Mutating a minibinder against coproporphyrinogen III oxidase

The target is coproporphyrinogen III oxidase from the Asgard group.

Target sequence: MLPPDQIVIRPPIEAYSVLIPITGGCSWNRCRFCGVYKNLQDYKIRKLDNVLKDIKIAGKYNPNSPYIFLAGGNALSVPTDYLLLVLHEIRQNFPFFKRISIYAKILDISHKSDEELRQLAQAGLTICYIGMETGSDTVLKNMKKGQTSKMMIKEIPRLMRAGIQASLYIILGLGGKKLTIIHADETARVLNAVNPTFFRFRTLNIMPNAPLKEDIEAKTFEILSPLEILKEERSIIAQLSSSLTSALRNDHVSNYTYVQSDNIGKDKEKILRILDDLIANPDVGKWKHKNLRRM

Starting binder, the first reference: SFKELAEEIAREIREALGGENVELEIKPVQNGGYLMVFRYDGQVLEAYIFPEKPNMISLAIDKFDAEKLLELLNKR

Structure prediction before any mutation:
Amino acid sequence: MLPPDQIVIRPPIEAYSVLIPITGGCSWNRCRFCGVYKNLQDYKIRKLDNVLKDIKIAGKYNPNSPYIFLAGGNALSVPTDYLLLVLHEIRQNFPFFKRISIYAKILDISHKSDEELRQLAQAGLTICYIGMETGSDTVLKNMKKGQTSKMMIKEIPRLMRAGIQASLYIILGLGGKKLTIIHADETARVLNAVNPTFFRFRTLNIMPNAPLKEDIEAKTFEILSPLEILKEERSIIAQLSSSLTSALRNDHVSNYTYVQSDNIGKDKEKILRILDDLIANPDVGKWKHKNLRRM
Amino acid sequence: SFKELAEEIAREIREALGGENVELEIKPVQNGGYLMVFRYDGQVLEAYIFPEKPNMISLAIDKFDAEKLLELLNKR
Repeated sequence: MLPPDQIVIRPPIEAYSVLIPITGGCSWNRCRFCGVYKNLQDYKIRKLDNVLKDIKIAGKYNPNSPYIFLAGGNALSVPTDYLLLVLHEIRQNFPFFKRISIYAKILDISHKSDEELRQLAQAGLTICYIGMETGSDTVLKNMKKGQTSKMMIKEIPRLMRAGIQASLYIILGLGGKKLTIIHADETARVLNAVNPTFFRFRTLNIMPNAPLKEDIEAKTFEILSPLEILKEERSIIAQLSSSLTSALRNDHVSNYTYVQSDNIGKDKEKILRILDDLIANPDVGKWKHKNLRRM
Repeated sequence: SFKELAEEIAREIREALGGENVELEIKPVQNGGYLMVFRYDGQVLEAYIFPEKPNMISLAIDKFDAEKLLELLNKR
């Protein structure tokens, strides 16, 4: 029997972190007779005792790790008391931690009070990775993301005021050719309103069985070319206020460029010049080939 | 061996993504782990596996993409 029976998601920066699943990973049903359902019911909250045991085991193997990631796409949805006990156990087993991080959905943040968020920050929760993915409510609805720009503008600053850093993932190309302008405009508007600790790009990936593939075949959704992706990225950056202090990270393997900044407001014009040079001298085959090989 | 396990898992993922049309590369990484790189349809997917937790594969994808990958794997 093959040992791997879980698929766990995490940000690229957390690839070597201690991974502690809070919810069950995606089950890979390898046994034809097991009768396991194909949906992701595996995202249920794990028994606390099992999570605490995992933390103790991980601490014995890697006690000096500065980075611990609480895995699960809905990991922040667990009750606050549950999460406080998990964070306490992490602090006991990883005394040199610099970052305890988690995925968060906007809805999960909205279900926690200001006091609960402050308790989580005090307990060591450092940063939430948040799938934004766009500031456009039209694109969010088209992609069936159960969140709105208004919710982001309300909840992300509330998270940060409680002392937890916010890192927003943005999907370049998510609106396709028809919605690239509103995707860029509304994403910049939300970033300007929120001033997140970080924002990060990834580029739209289309799994072979994704429903969006039917729209592509029917030509009701048109994928952006690499040059069009770069122009969309440029458009987002160009619309950002010089007062923003967000760090830009461009660390996802799907991306064509690696422009980064520790302070986007200060670096905006430098980044725009880099993007303009790339746009003016388009070597699309070289970009695509190089990015595919960076993996 | 753990290398052979990583190679078998990588081949199963490659078949689920599209078989011979998927370019697969497997690289050793630190901590005795392996990086599995899949290139398909102008896109790229990376998966990590480590001997400390050999029952777990980690990827830098979102929940929706993970659900779709699981559907492909479970149809087999």

Every structure and outcome here comes from computational prediction rather than laboratory measurement.

Mutant 1. Would L17M with G42K hurt the binder's predicted grip on the target?

Result: Yes, it is expected to weaken binding. In helix 1, M17 settles against target M207, which leucine only grazed. Loop residue K42 lies against target K288, but glycine's backbone hydrogen bond to it is gone. The binder shifts, and its S58 loses a backbone hydrogen bond to target R10. Neither mutation can be blamed alone.

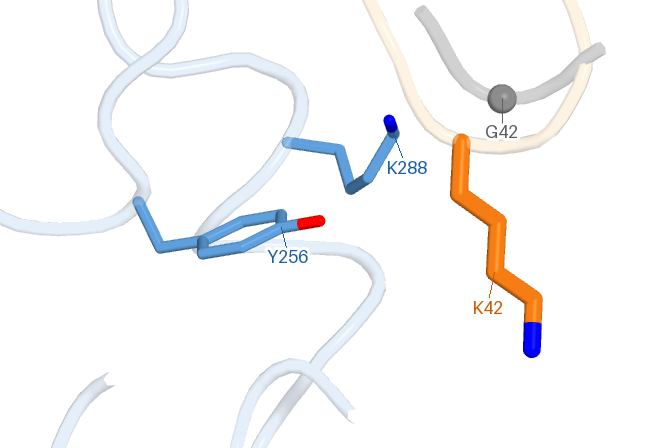
G42K near target Y256 and K288, with the old residue in gray, the new in orange and target residues in blue. Only one of the repeated predictions is pictured each time, with dashes for its possible hydrogen bonds; the discussion ignores those that don't recur across predictions.

Mutant 2. Is the binder predicted to bind better with L17A?

Result: No, worse. Alanine gives up leucine's light touch on target M207 and P208. The binder moves, gaining a salt bridge from its K53 to target D54, while its V44 and E46 leave target V253. Leucine's bulk may help hold the binder in position.

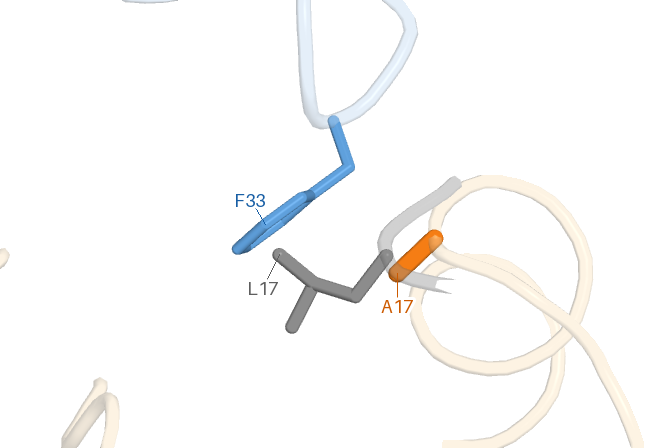
L17A near target F33, with the old binder overlaid on the new pose.

Mutant 3. Does Y40D with L73F retain, exceed or fall short of the reference's predicted binding?

Result: It falls short. In strand 2, Y40 hydrogen-bonds to target N205 and rests on target P208, whereas the short, charged aspartate makes no lasting contact. In helix 2, position 73 trades target W28 for L2 and I7 as the binder shifts. Either change could be costly.

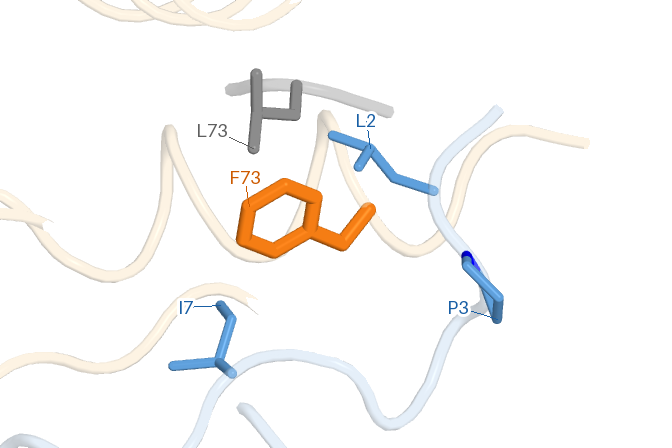
L73F near target L2, P3 and I7, with the old binder overlaid on the new pose.

Mutant 4. Does Y40P hurt or help predicted binding?

Result: It hurts. The contacts with target N205 and P208 vanish again, the pose changes, and binder D65 leaves target M207. Proline lacks both the aromatic ring and a backbone NH, so it may also disturb strand 2.

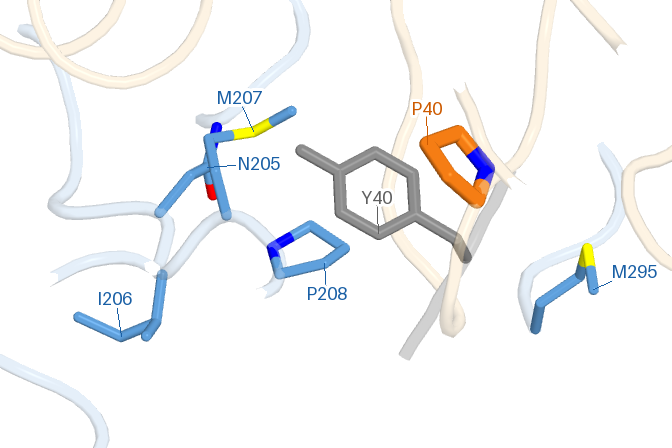
Y40P near target N205, I206, M207 and P208.

Mutant 5. Would N74Y loosen the binder's modelled hold on the target?

Result: Yes, binding is predicted to weaken. Near the end of helix 2, asparagine skims target S27, W28 and N29, while tyrosine leans on target R32. The contacts do not explain why this fares worse.

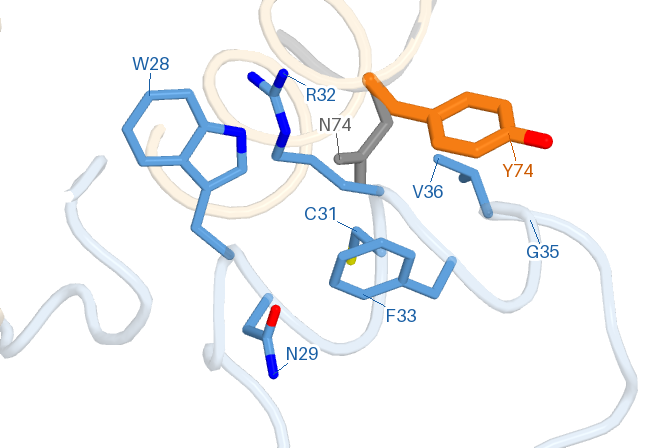
N74Y near target W28, N29, R32 and F33.

Mutant 6. Does R39A give better computed binding?

Result: No, worse. Neither side chain at this strand 2 position has a steady partner on the target. Yet the binder shifts, losing the backbone hydrogen bonds from its G42 to target K288 and its S58 to target R10. The effect is presumably indirect.

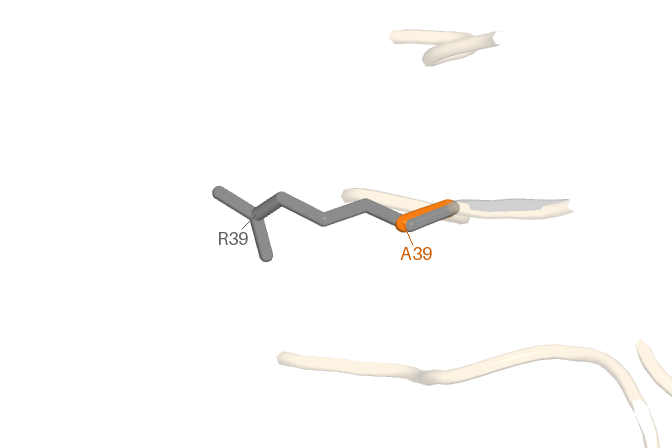
R39A, with the old binder overlaid on the new pose and no target residue close enough to draw.

Mutant 7. Does E8L with I57E match, exceed or fall short of the reference's predicted binding?

Result: It falls far short, and the binder can no longer be placed reliably. In the reference, E8 in helix 1 only brushes target R30. I57 in strand 4 sits against target P4 and W28, and its backbone pairs with target Q6 and V8. A charge in that nonpolar setting is the likelier cause, though neither mutation is tested alone.

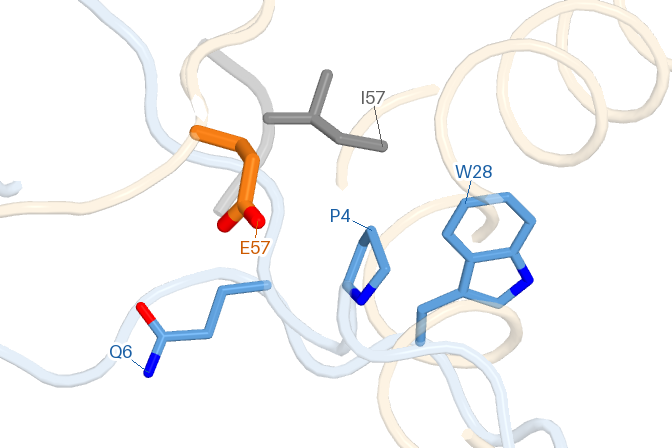
I57E near target P4, Q6 and W28, with the mutant overlaid on the reference pose.

Mutant 8. Does V44E with L72I help or hurt modelled binding?

Result: It hurts. Position 44 in strand 3 still meets target V253, and position 72 in helix 2 still meets target P208 and N209, so the contacts offer no clear cause. Glutamate may suit the nonpolar valine poorly, and isoleucine generally favors helices less than leucine does.

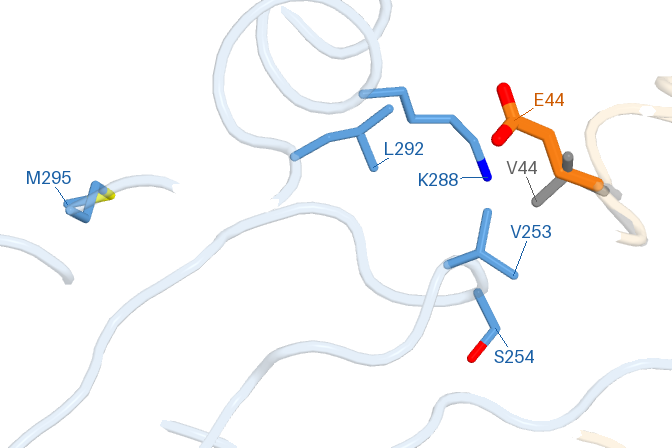
V44E near target V253, S254 and L292.

Mutant 9. Would L5I with E71K hurt the predicted grip?

Result: Yes, weaker binding is expected. In helix 1, I5 reaches target M1, where leucine only skirted target L2, P3 and P4. Reversing the charge at 71 in helix 2 removes a hydrogen bond to target N209, and binder G42 loses its bond to target K288. These losses may outweigh the new packing.

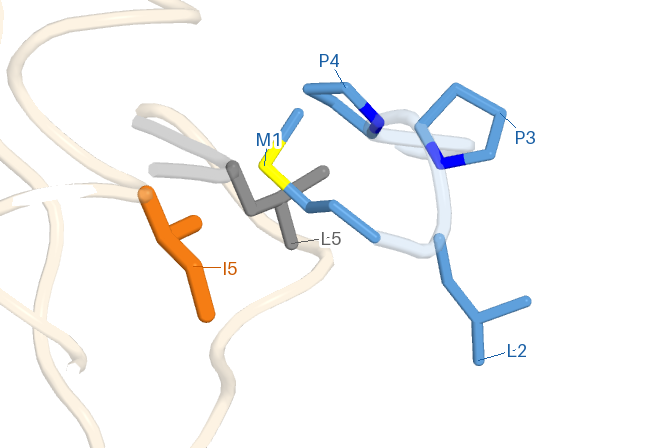
L5I near target M1, L2, P3 and P4.

Mutant 10. Is binding predicted to be better with L45V and A60L?

Result: No, far worse. In strand 3, position 45 loses its faint contact with target M207. In strand 4, A60 fits against target P12 and makes a backbone hydrogen bond to target H252, while leucine meets target R10 and A15 instead. The binder shifts, pulling its Q30, E46 and Y48 off target Y16, V253 and A15, respectively. Crowding at 60 is plausible, but L45V may contribute.

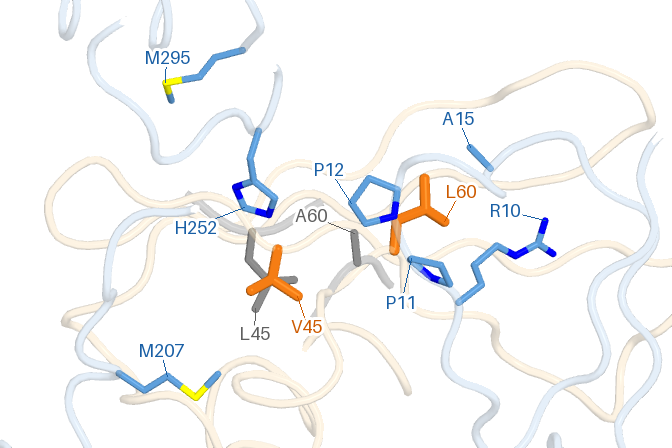
A60L and L45V with target R10, P12, A15, M207 and H252.

Mutant 11. Does E52L retain, exceed or fall short of the reference's computed binding?

Result: It exceeds it. Glutamate at this strand 3 position has no stable target contact, whereas leucine reaches target L19, probably covering nonpolar surface that suits a charge poorly. As the binder resettles, its V44 gains a backbone hydrogen bond to target N205, its L45 meets target M207, and its F50 meets target A15. Some contacts go, including binder Y48 with target Y16 and binder A60 with target P12. E52L is carried forward as the new reference.

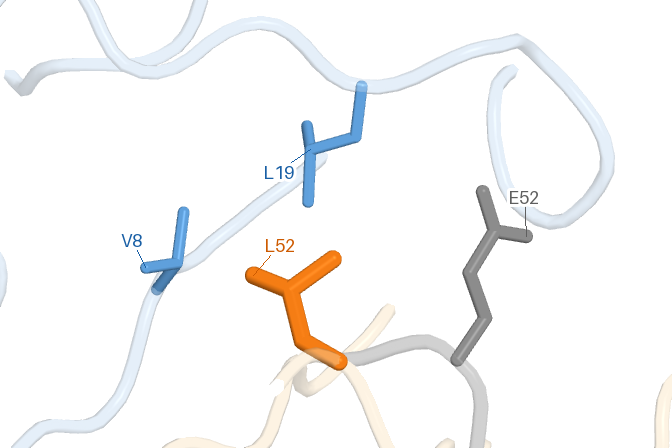
E52L near target V8 and L19, with the old binder overlaid on the new pose.

Mutant 12. Does Y48K with K68R hurt or help predicted binding?

Result: It helps. In strand 3, Y48 touches target A15, while lysine lies against target Y16, whose aromatic ring may suit a long, positively charged side chain. In helix 2, R68 keeps lysine's charge and its contact with target M207. The credit cannot be divided, and both mutations join E52L in the reference.

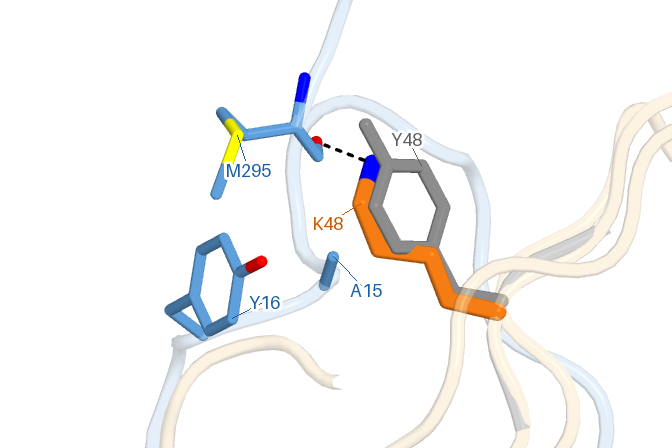
Y48K near target A15, Y16 and M295.

Mutant 13. Would Y40F weaken the binder's modelled grip?

Result: No, predicted binding holds about steady. In this reference, Y40 only grazes target N205, I206 and M207, and phenylalanine sits just as lightly by target I206, M207 and P208. Binder D65 gains a hydrogen bond to target N205. Alongside the earlier aspartate and proline results, this suggests that the ring matters more than the hydroxyl. The reference keeps Y40.

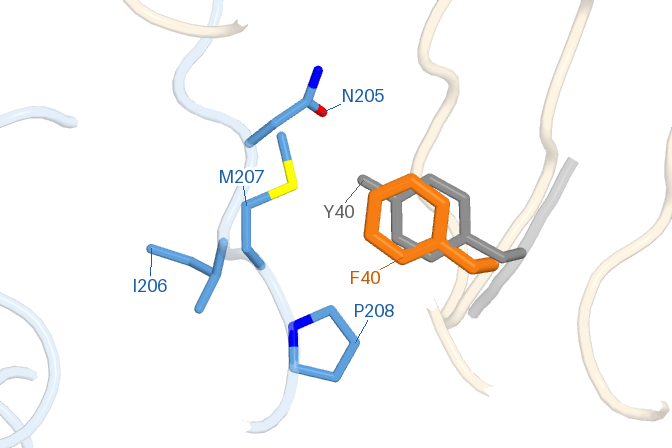
Y40F near target N205, I206, M207 and P208.

Mutant 14. Is the binder expected to bind better with E46L and L72A?

Result: No, far worse. In strand 3, L46 keeps target V253 and adds target M295, but A72 loses leucine's contacts with target P208 and N209. The binder moves, separating its L45 from target M207 and its K48 from target Y16. Alanine may be too short to anchor helix 2, although E46L could also be responsible.

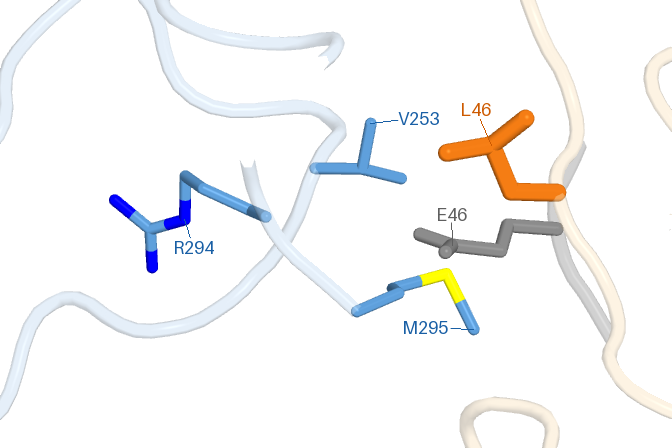
E46L near target V253, R294 and M295.

Mutant 15. Does Q43K with L72R retain, exceed or fall short of the reference's predicted binding?

Result: It falls short. In strand 3, K43 stays on target N205 but loses glutamine's packing against target I206 and the hydrogen bond to its backbone. R72 remains against target N209 and swaps packing on target P208 for a hydrogen bond to that residue's backbone. Binder Y40 regains target N205 and P208, apparently without making up the difference.

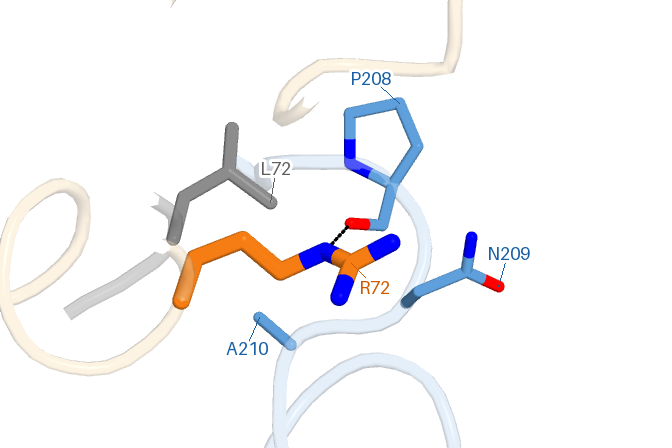
L72R near target P208, N209 and A210.

The best design is mutant 12, carrying Y48K, L52 in place of E52, and K68R. It is predicted to bind far better than the start, with a confidently modelled interface.

Final binder: SFKELAEEIAREIREALGGENVELEIKPVQNGGYLMVFRYDGQVLEAKIFPLKPNMISLAIDKFDAERLLELLNKR

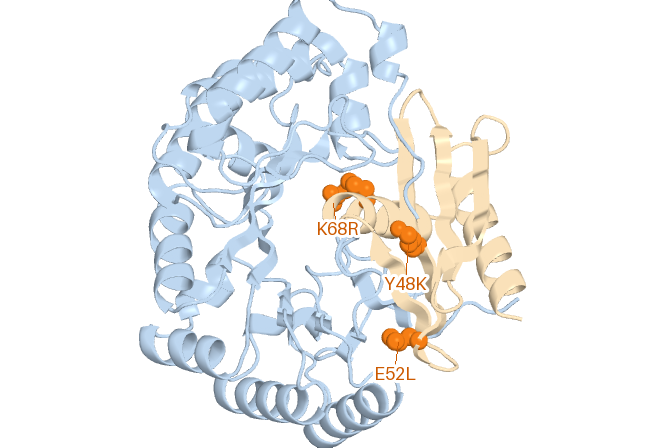
The final complex, with the target pale blue, the binder pale orange and side chains that differ from the start as orange spheres.

The predictions favor a binder that pairs backbone to backbone with the target, using N55, I57, L59 and I61 along the target stretch from D5 to R10. Beside this pairing, they favor nonpolar leucine at binder position 52, against target V8 and L19. Binder K48 on target Y16 and binder R68 on target M207 are favored as a pair.

Along target N205 to N209, the preferred binder keeps a hydrogen-bonding glutamine at 43, an aromatic ring at 40 and leucines at 17, 45, 69 and 72. Its V44 and E46 cover target V253, and its acidic D62 and D65 form salt bridges with target R202.

The predictions argue against alanine at binder positions 17 and 39, proline at 40 and tyrosine at 74. Less certainly, since these come from paired mutations, they discourage a charge at 57, bulk at 60 and replacing leucine at 72. An added contact is not enough: the salt bridge from binder K53 to target D54 appears in the final design, but also in several mutants predicted to bind worse.